The starting design was a 66-residue helical minibinder modelled against a glucose/sorbosone dehydrogenase domain-containing protein from Hyphomicrobiales. All structures and outcomes here were computed, not measured, so every statement about binding is a prediction.

Target sequence: MRPLAGILGTAWLAFAAGCGTAEARAIRCLFTEPSAILIWRPAARSLTIEDPVTDYPNVRRETVRPVTARRLARGRIDLVAPDGRVLLQLTRDGRGSDGMSDRRYPYSAGNPREQNRDGGCFPVS

Starting binder sequence: DEEEEEELDAAEIAEFISDDLDSYSEAEVKEIDAYFYFMLILYKNKNPESIEEAYQKYIEILEEAQ

This is the structural model for those sequences.
């Protein structure tokens, strides 16, 4: 909406807003053992990594920007940090798990930095 | 190996997020987060008073989601 700003910055936001009038989505991922919440915001090209446990009641939070989404075989997407590390793995297979409940989530997820492939993700607004 | 890496553009990402897959409602997200938060505290905190605090927070979140 803002007609100001440098064209590059506006173009980046326009890509996010280029989904038309739809709200920007985030993908929220839940992991257990070790505990983590990862939040991918494609419009911002960011991945926020939250640790709600180590310093409880304080939540440790780190945001990596930019992240690049790369498609692999079998419908997997990897989110890659600027240094080339894979931070989040996603597959839209309806088999996501949070490791604590019987819920199933639209995406299964991996957190390779913690060697955890048993996460589940769902879209949020 | 058999996996190829291709960077996705914005349109491909939008398709992966899929317009056909409804976003979870704010209430559903709060309920999931409340349960997840409560269970994390149970796993990591063995102090009975901290467990009670986590349970009360869980109930508060559920009541807001209702």
């Amino acid at each position: 909406m803002r007609p100001l700003a440098g064209i590059l910055g506006t173009a980046w936001l326009a890509f996010a807003a280029g989904c038309g009038t739809a709200e920007a989505r985030a993908i929220r991922c839940l992991f257990t053992e070790p505990s983590a919440i990862l939040i991918w915001r494609p419009a911002a090209r960011s991945l926020t990594i939250e640790d709600p446990v180590t310093d409880y009641p304080n939540v440790r939070r780190e945001t990596v920007r930019p992240v690049t989404a790369r498609r692999l075989a079998r419908g997997r997407i990897d989110l890659v940090a600027p240094d080339g590390r894979v931070l989040l793995q996603l597959t839209r297979d309806g088999r996501g798990s949070d490791g604590m409940s019987d819920r199933r989530y639209p995406y299964s997820a991996g957190n390779p930095r913690e060697q955890n492939r048993d996460g589940g993700c769902f879209p949020v607004s | 190996d058999e996996e190829e890496e291709e960077e996705l553009d914005a349109a491909e990402i939008a398709e992966f997020i899929s317009d056909d897959l409804d976003s979870y409602s704010e209430a559903e997200v709060k309920e999931i987060d409340a349960y997840f938060y409560f269970m994390l505290i149970l796993y990591k905190n063995k102090n009975p008073e901290s467990i009670e605090e986590a349970y009360q927070k869980y109930i508060e979140i559920l009541e807001e989601a209702q």

The binder's acidic N-terminal loop ran alongside an arginine-rich target strand, making backbone hydrogen bonds to Ala69 and Arg71. Its first helix set Ile13 and Phe16 against target Trp40, and the following loop reached target Pro123. Its second helix covered a largely nonpolar surface including target Leu30, Met100 and Tyr56. Each variant was compared with its parent, the best design at that point.

The first variant carried Tyr24→Gln, replacing a loop residue that lay against target Pro106, Phe122 and Pro123. In a word, the predicted effect was neutral, and the parent was kept. Glutamine retained the Phe122 contact and a backbone hydrogen bond to Pro123, suggesting that the ring was dispensable.

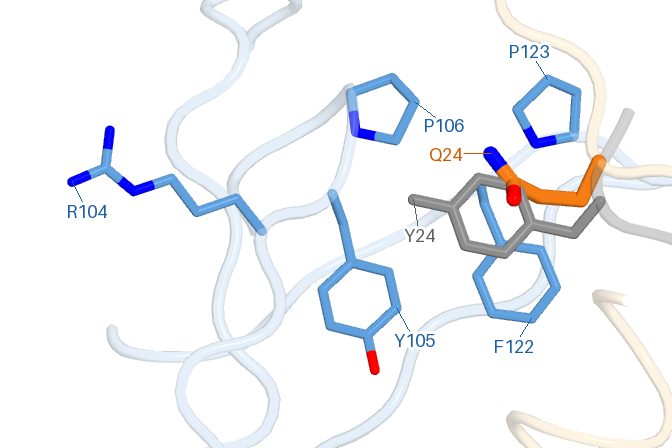
Tyr24→Gln near target Pro106, Phe122 and Pro123, with the old side chain gray, the new one orange and target residues blue. Only one of the repeated predictions is pictured each time, with dashes for its possible hydrogen bonds; only those that persist from model to model count as bonds in the text.

Asp33→Glu lengthened a second-helix residue that formed a salt bridge with target Arg28. The mutation was judged likely to benefit binding, and the variant became the parent. Glutamate preserved the bridge and also packed against target Arg28 and Phe122, probably because its extra methylene added reach and nonpolar surface.

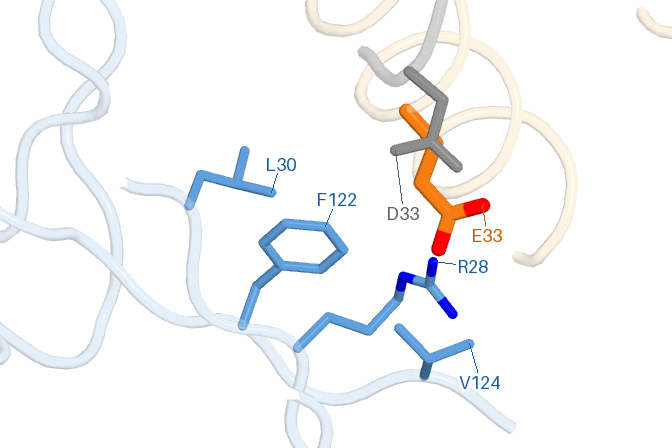
Asp33→Glu with target Arg28, Leu30 and Phe122.

Ser50→Ala altered a third-helix residue resting on target Tyr56. Carrying it, the binder was expected to attach more firmly, so it was adopted. Alanine touched the same tyrosine. Its greater helix propensity and lack of a hydroxyl may have helped, although the local contacts offered no explanation.

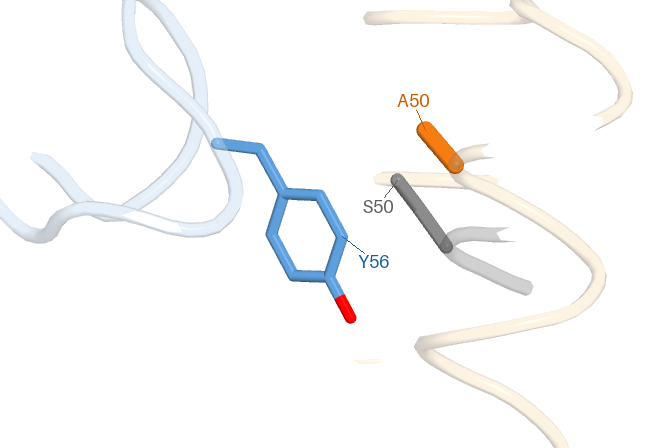
Ser50→Ala beside target Tyr56.

Leu8→Met changed an N-terminal loop residue that packed against target Ala69, Arg70, Arg71 and Ile77. The prediction amounted to a draw, and leucine stayed. Methionine reproduced those contacts and the backbone hydrogen bond to Ala69, as might be expected of a flexible hydrophobic side chain of similar size.

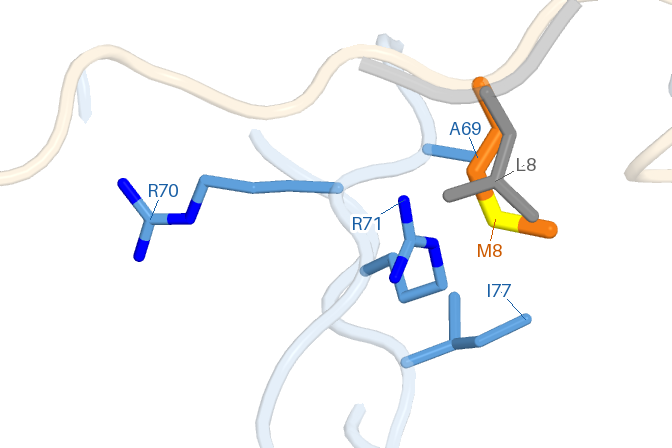
Leu8→Met with target Ala69, Arg70, Arg71 and Ile77.

Asn45→Asp put a charge on a second-helix residue that only grazed target Val53 and Tyr56. Relative to the parent, it was predicted to be detrimental and was dropped. Aspartate found no stable partner, and binder Lys44 lost its hydrogen bond to the target Thr32 backbone. A carboxylate may have been poorly accommodated beside this nonpolar patch.

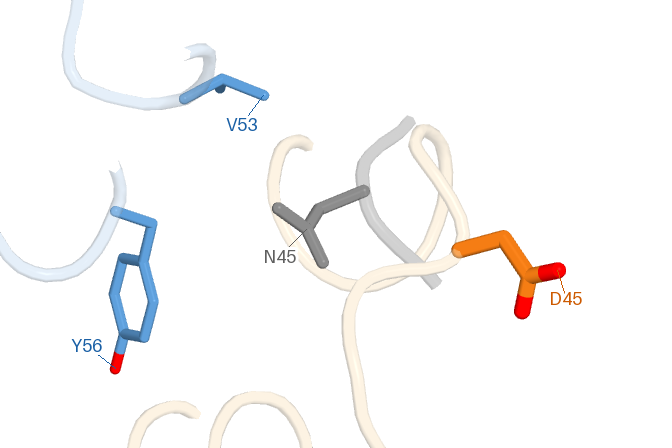
Asn45→Asp near target Val53 and Tyr56.

Ile17→Trp/Ile41→Tyr changed both main helices. Ile17 had nestled among target Ala24, Ile27, Trp40 and Pro42, while Ile41 leaned on target Tyr56. With this pair, the binder was expected to hold far less firmly, and the parent stood. No reliable binding pose emerged. Crowding by the larger rings was plausible, but neither could be singled out.

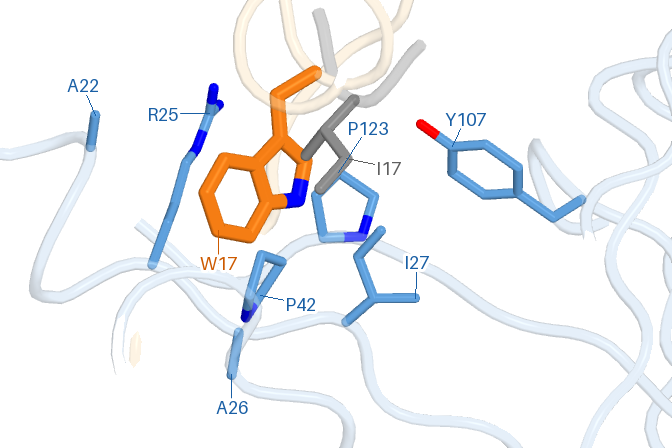
Ile17→Trp with target Arg25, Ile27, Pro42 and Tyr107.

Ser18→Gly removed a first-helix side chain that had no persistent target contact in the parent. The computed verdict was neutral, so serine remained. Glycine made a backbone hydrogen bond to target Arg25 while some N-terminal packing slipped, suggesting that little depended on this side chain.

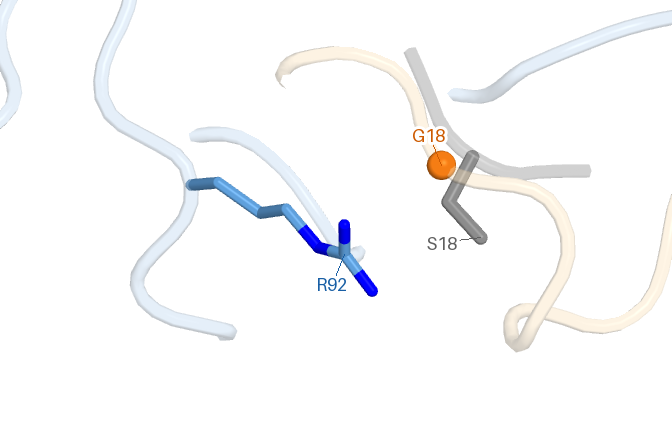
Ser18→Gly with target Arg92.

Asp20→Gly/Ser23→Ala modified the loop between the first two helices. Asp20 had no steady partner, and Ser23 merely brushed target Pro123 and Ser125. The pair was predicted to be highly beneficial and was carried forward. Ala23 packed against target Val124, Gly20 lightly touched target Arg92, and binder Asp19 gained a backbone hydrogen bond to that arginine. Glycine may have let the loop settle while alanine supplied a nonpolar contact, but their contributions were not separated.

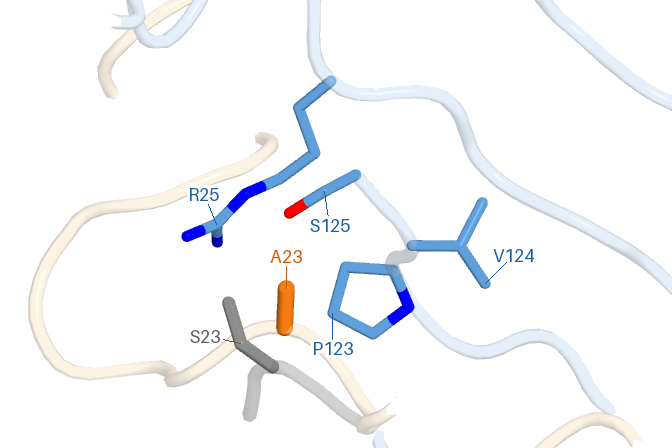
Ser23→Ala with target Arg25, Pro123, Val124 and Ser125.

Tyr24→Trp/Glu33→Arg enlarged the ring lying on target Pro106, Phe122 and Pro123 and reversed the charge paired with target Arg28. Carrying both, the binder was expected to attach much more weakly, and they were discarded. Tryptophan kept the old contacts and added target Tyr105, whereas Arg33 sat near target Arg28 and Arg61. Exchanging a salt bridge for repulsion was the likelier cause, though neither mutation was tested alone.

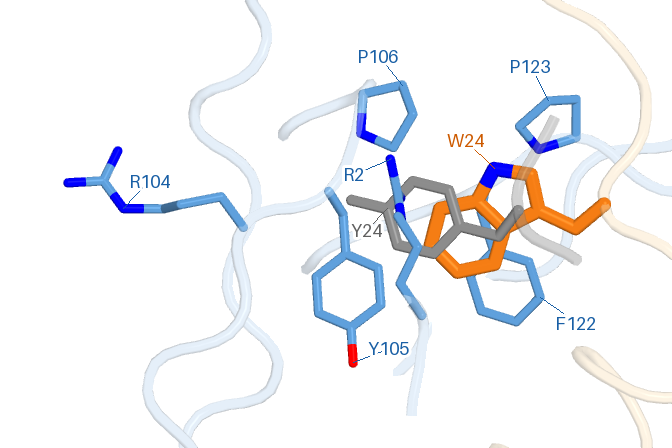
Tyr24→Trp with target Tyr105, Pro106, Phe122 and Pro123.

Leu8→Met was then tried in the newer parent, where leucine still lay against target Ala69, Arg70, Arg71 and Ile77. Summed up in a word, the prediction was again neutral, and leucine was retained. Methionine once more matched its contacts, reinforcing the view that the two were interchangeable here.

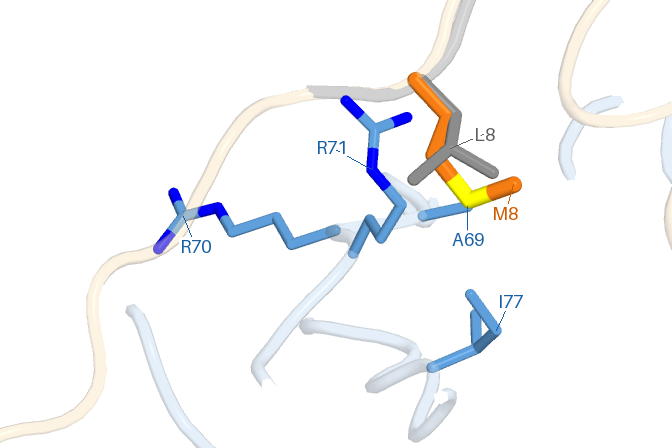
Leu8→Met in the newer parent, with target Ala69, Arg70, Arg71 and Ile77.

Asp19→Gln/Leu40→Glu replaced a loop residue with a backbone hydrogen bond to target Arg92 and a second-helix residue packed on target Thr32, Ser35 and Val53. The pair was judged likely to be severely detrimental to binding and was rejected. Gln19 still engaged Arg92, but the pose shifted, with Glu40 touching target Ile37 and forming a salt bridge to target Arg28. Placing a charge in leucine's sheltered site probably cost more than the bridge repaid, although a role for Gln19 could not be excluded.

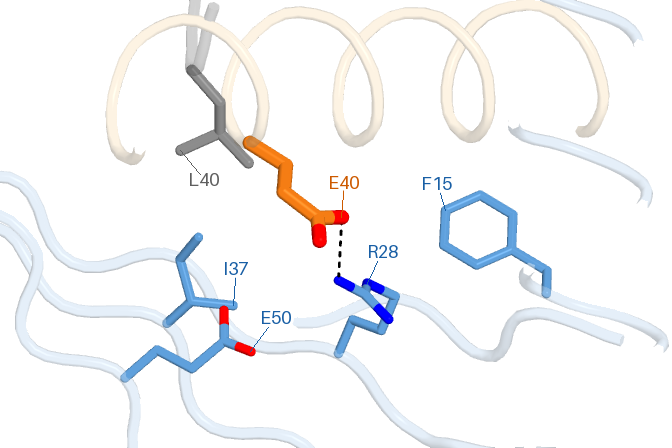
Leu40→Glu with target Arg28 and Ile37, the old binder overlaid on the new pose.

Glu5→Asp/Tyr37→Thr shortened an N-terminal residue touching target Leu72 and a second-helix residue touching target Ile37 and Pro52. So modified, the binder was predicted to attach more firmly and became the parent. Asp5 formed a salt bridge with target Arg70, Thr37 packed on target Tyr56, and binder Leu40 gained contact with target Met100. Better charge pairing, closer seating of the helix, or both could have been responsible.

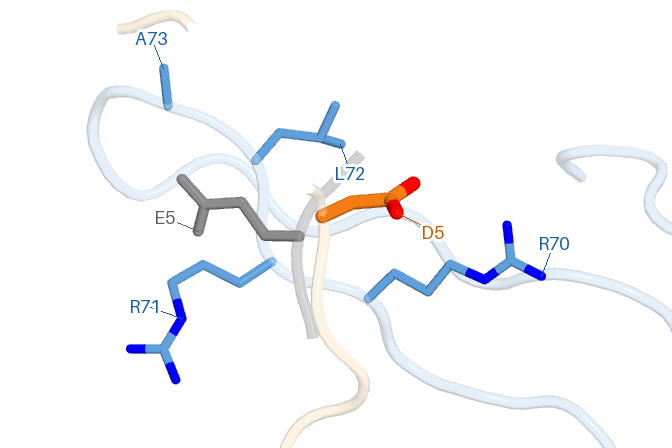
Glu5→Asp with target Arg70, Arg71 and Leu72.

Asp5→Asn/Leu8→Phe removed the charge paired with target Arg70 and put a ring in leucine's place against target Ala69 through Arg71 and Ile77. In a word, predicted binding was worse, and the parent was kept. Asn5 only skimmed Arg71, while Phe8 packed on that residue alone and lost the backbone hydrogen bond to Ala69. Binder Phe16 also left target Trp40 and Leu90. The ring may have pried this region loose, though the lost charge could have contributed.

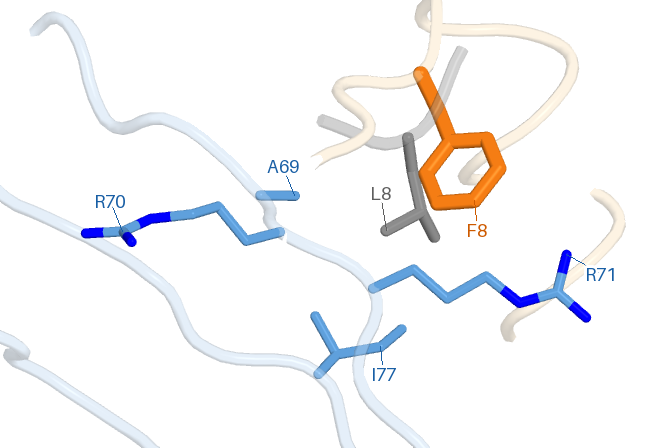
Leu8→Phe with target Ala69, Arg70, Arg71 and Ile77.

Leu8→Ile moved the branch point of the same side chain, which touched target Ala69, Arg70, Arg71 and Ile77. It was judged likely to be neutral for binding and was not adopted. Isoleucine kept the backbone hydrogen bond and packed on Ala69 and Arg71. Its other contacts lapsed, as did the salt bridge from binder Asp5, implying that these were not essential while the backbone pairing held.

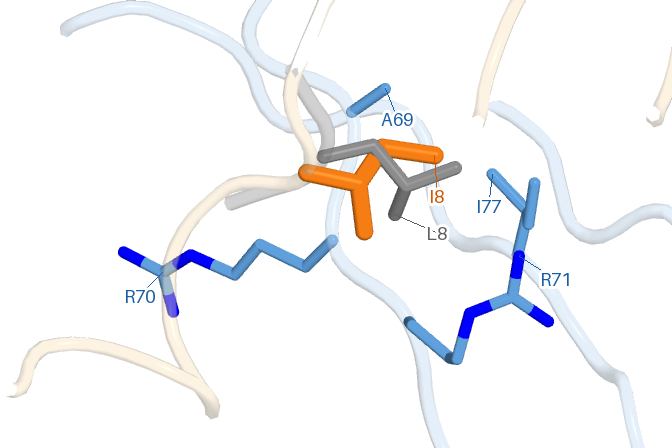
Leu8→Ile with target Ala69, Arg70, Arg71 and Ile77.

Ile13→Asn introduced an amide where the first helix met target Trp40, Pro42 and Ala69. Carrying it, the binder was expected to attach less firmly, so isoleucine stayed. Asparagine touched only Trp40, and binder Leu8 and Phe16 also lost packing. A polar group was probably a poor filler for this hydrophobic site.

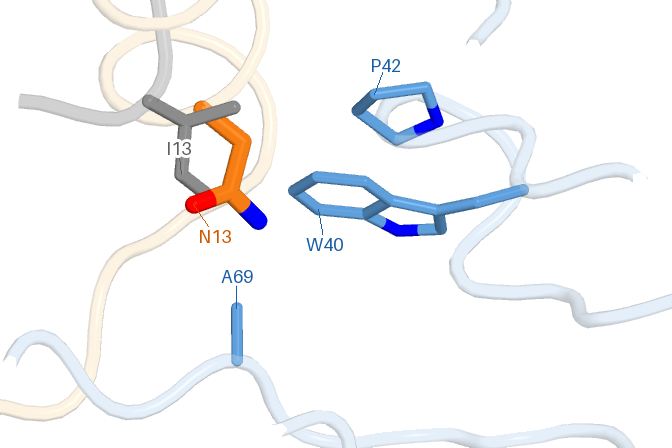
Ile13→Asn with target Trp40, Pro42 and Ala69.

Ile32→Val trimmed a second-helix residue packed against target Arg103, Tyr105 and Phe122. The one-word forecast was worse, and the mutation was set aside. Valine no longer reached Phe122, and backbone hydrogen bonds from binder Ile17 to target Arg25 and binder Asp19 to target Arg92 disappeared. One carbon fewer apparently left the site underfilled.

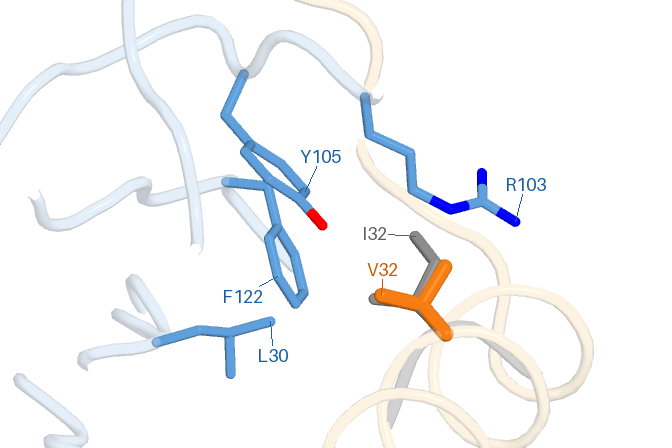
Ile32→Val with target Arg103, Tyr105 and Phe122.

Thr37→Trp enlarged the second-helix residue resting on target Tyr56. Relative to the parent, it was predicted to be detrimental, and threonine was retained. Tryptophan spread across target Ile37, Pro52, Tyr56 and Val59, but binder Glu53 and Ala54 lost their packing on target Pro57 and Tyr56, respectively. The ring may have gained its contacts by displacing the third helix.

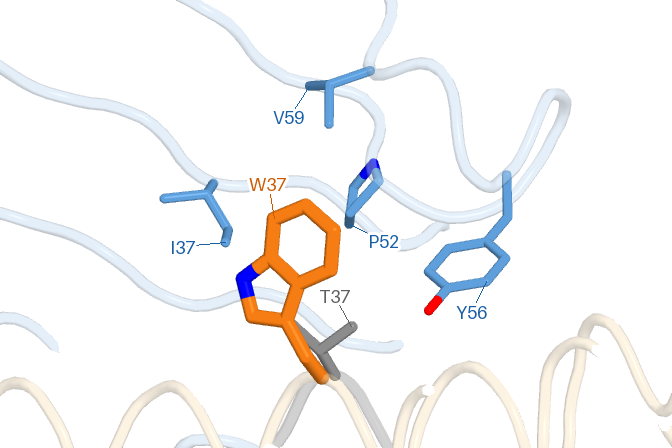
Thr37→Trp with target Ile37, Pro52, Tyr56 and Val59.

The best design overall therefore carried Glu5→Asp/Asp20→Gly/Ser23→Ala/Asp33→Glu/Tyr37→Thr/Ser50→Ala. It had a confidently modelled interface and was predicted to bind far better than the starting design.

Final binder sequence: DEEEDEELDAAEIAEFISDGLDAYSEAEVKEIEAYFTFMLILYKNKNPEAIEEAYQKYIEILEEAQ

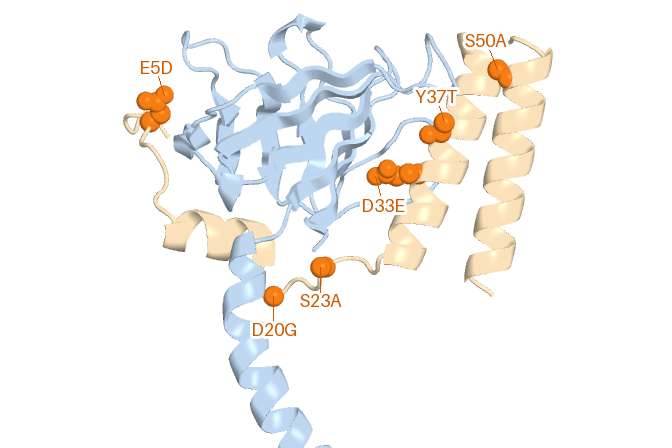
The final complex, with the target pale blue, the binder pale orange and side chains that differ from the start as orange spheres.

For this target, the predictions favored well-fitted hydrophobic side chains with acidic partners for nearby arginines. Binder Ile13 and Ile32 were preferred to a polar and a shorter replacement, respectively. Phe16, Ile17, Leu21, Phe36, Leu40 and Ile41 supplied much of the remaining modelled packing, though none was mutated alone. Position 8 accepted leucine, methionine or isoleucine, each preserving the backbone bond to target Ala69. Glutamate was favored at position 33, opposite target Arg28, as was alanine at 50. Gly20 with Ala23, and Asp5 with Thr37, were favored as pairs, while positions 18 and 24 tolerated smaller residues.

The predictions argued against tryptophan at binder position 37 and aspartate at 45. With less certainty, because these came in pairs, they also disfavored aromatic rings at 8, 17 and 41, a positive charge at 33 and a negative charge at 40. A new contact or salt bridge was not enough to improve predicted binding when the surrounding interface gave way.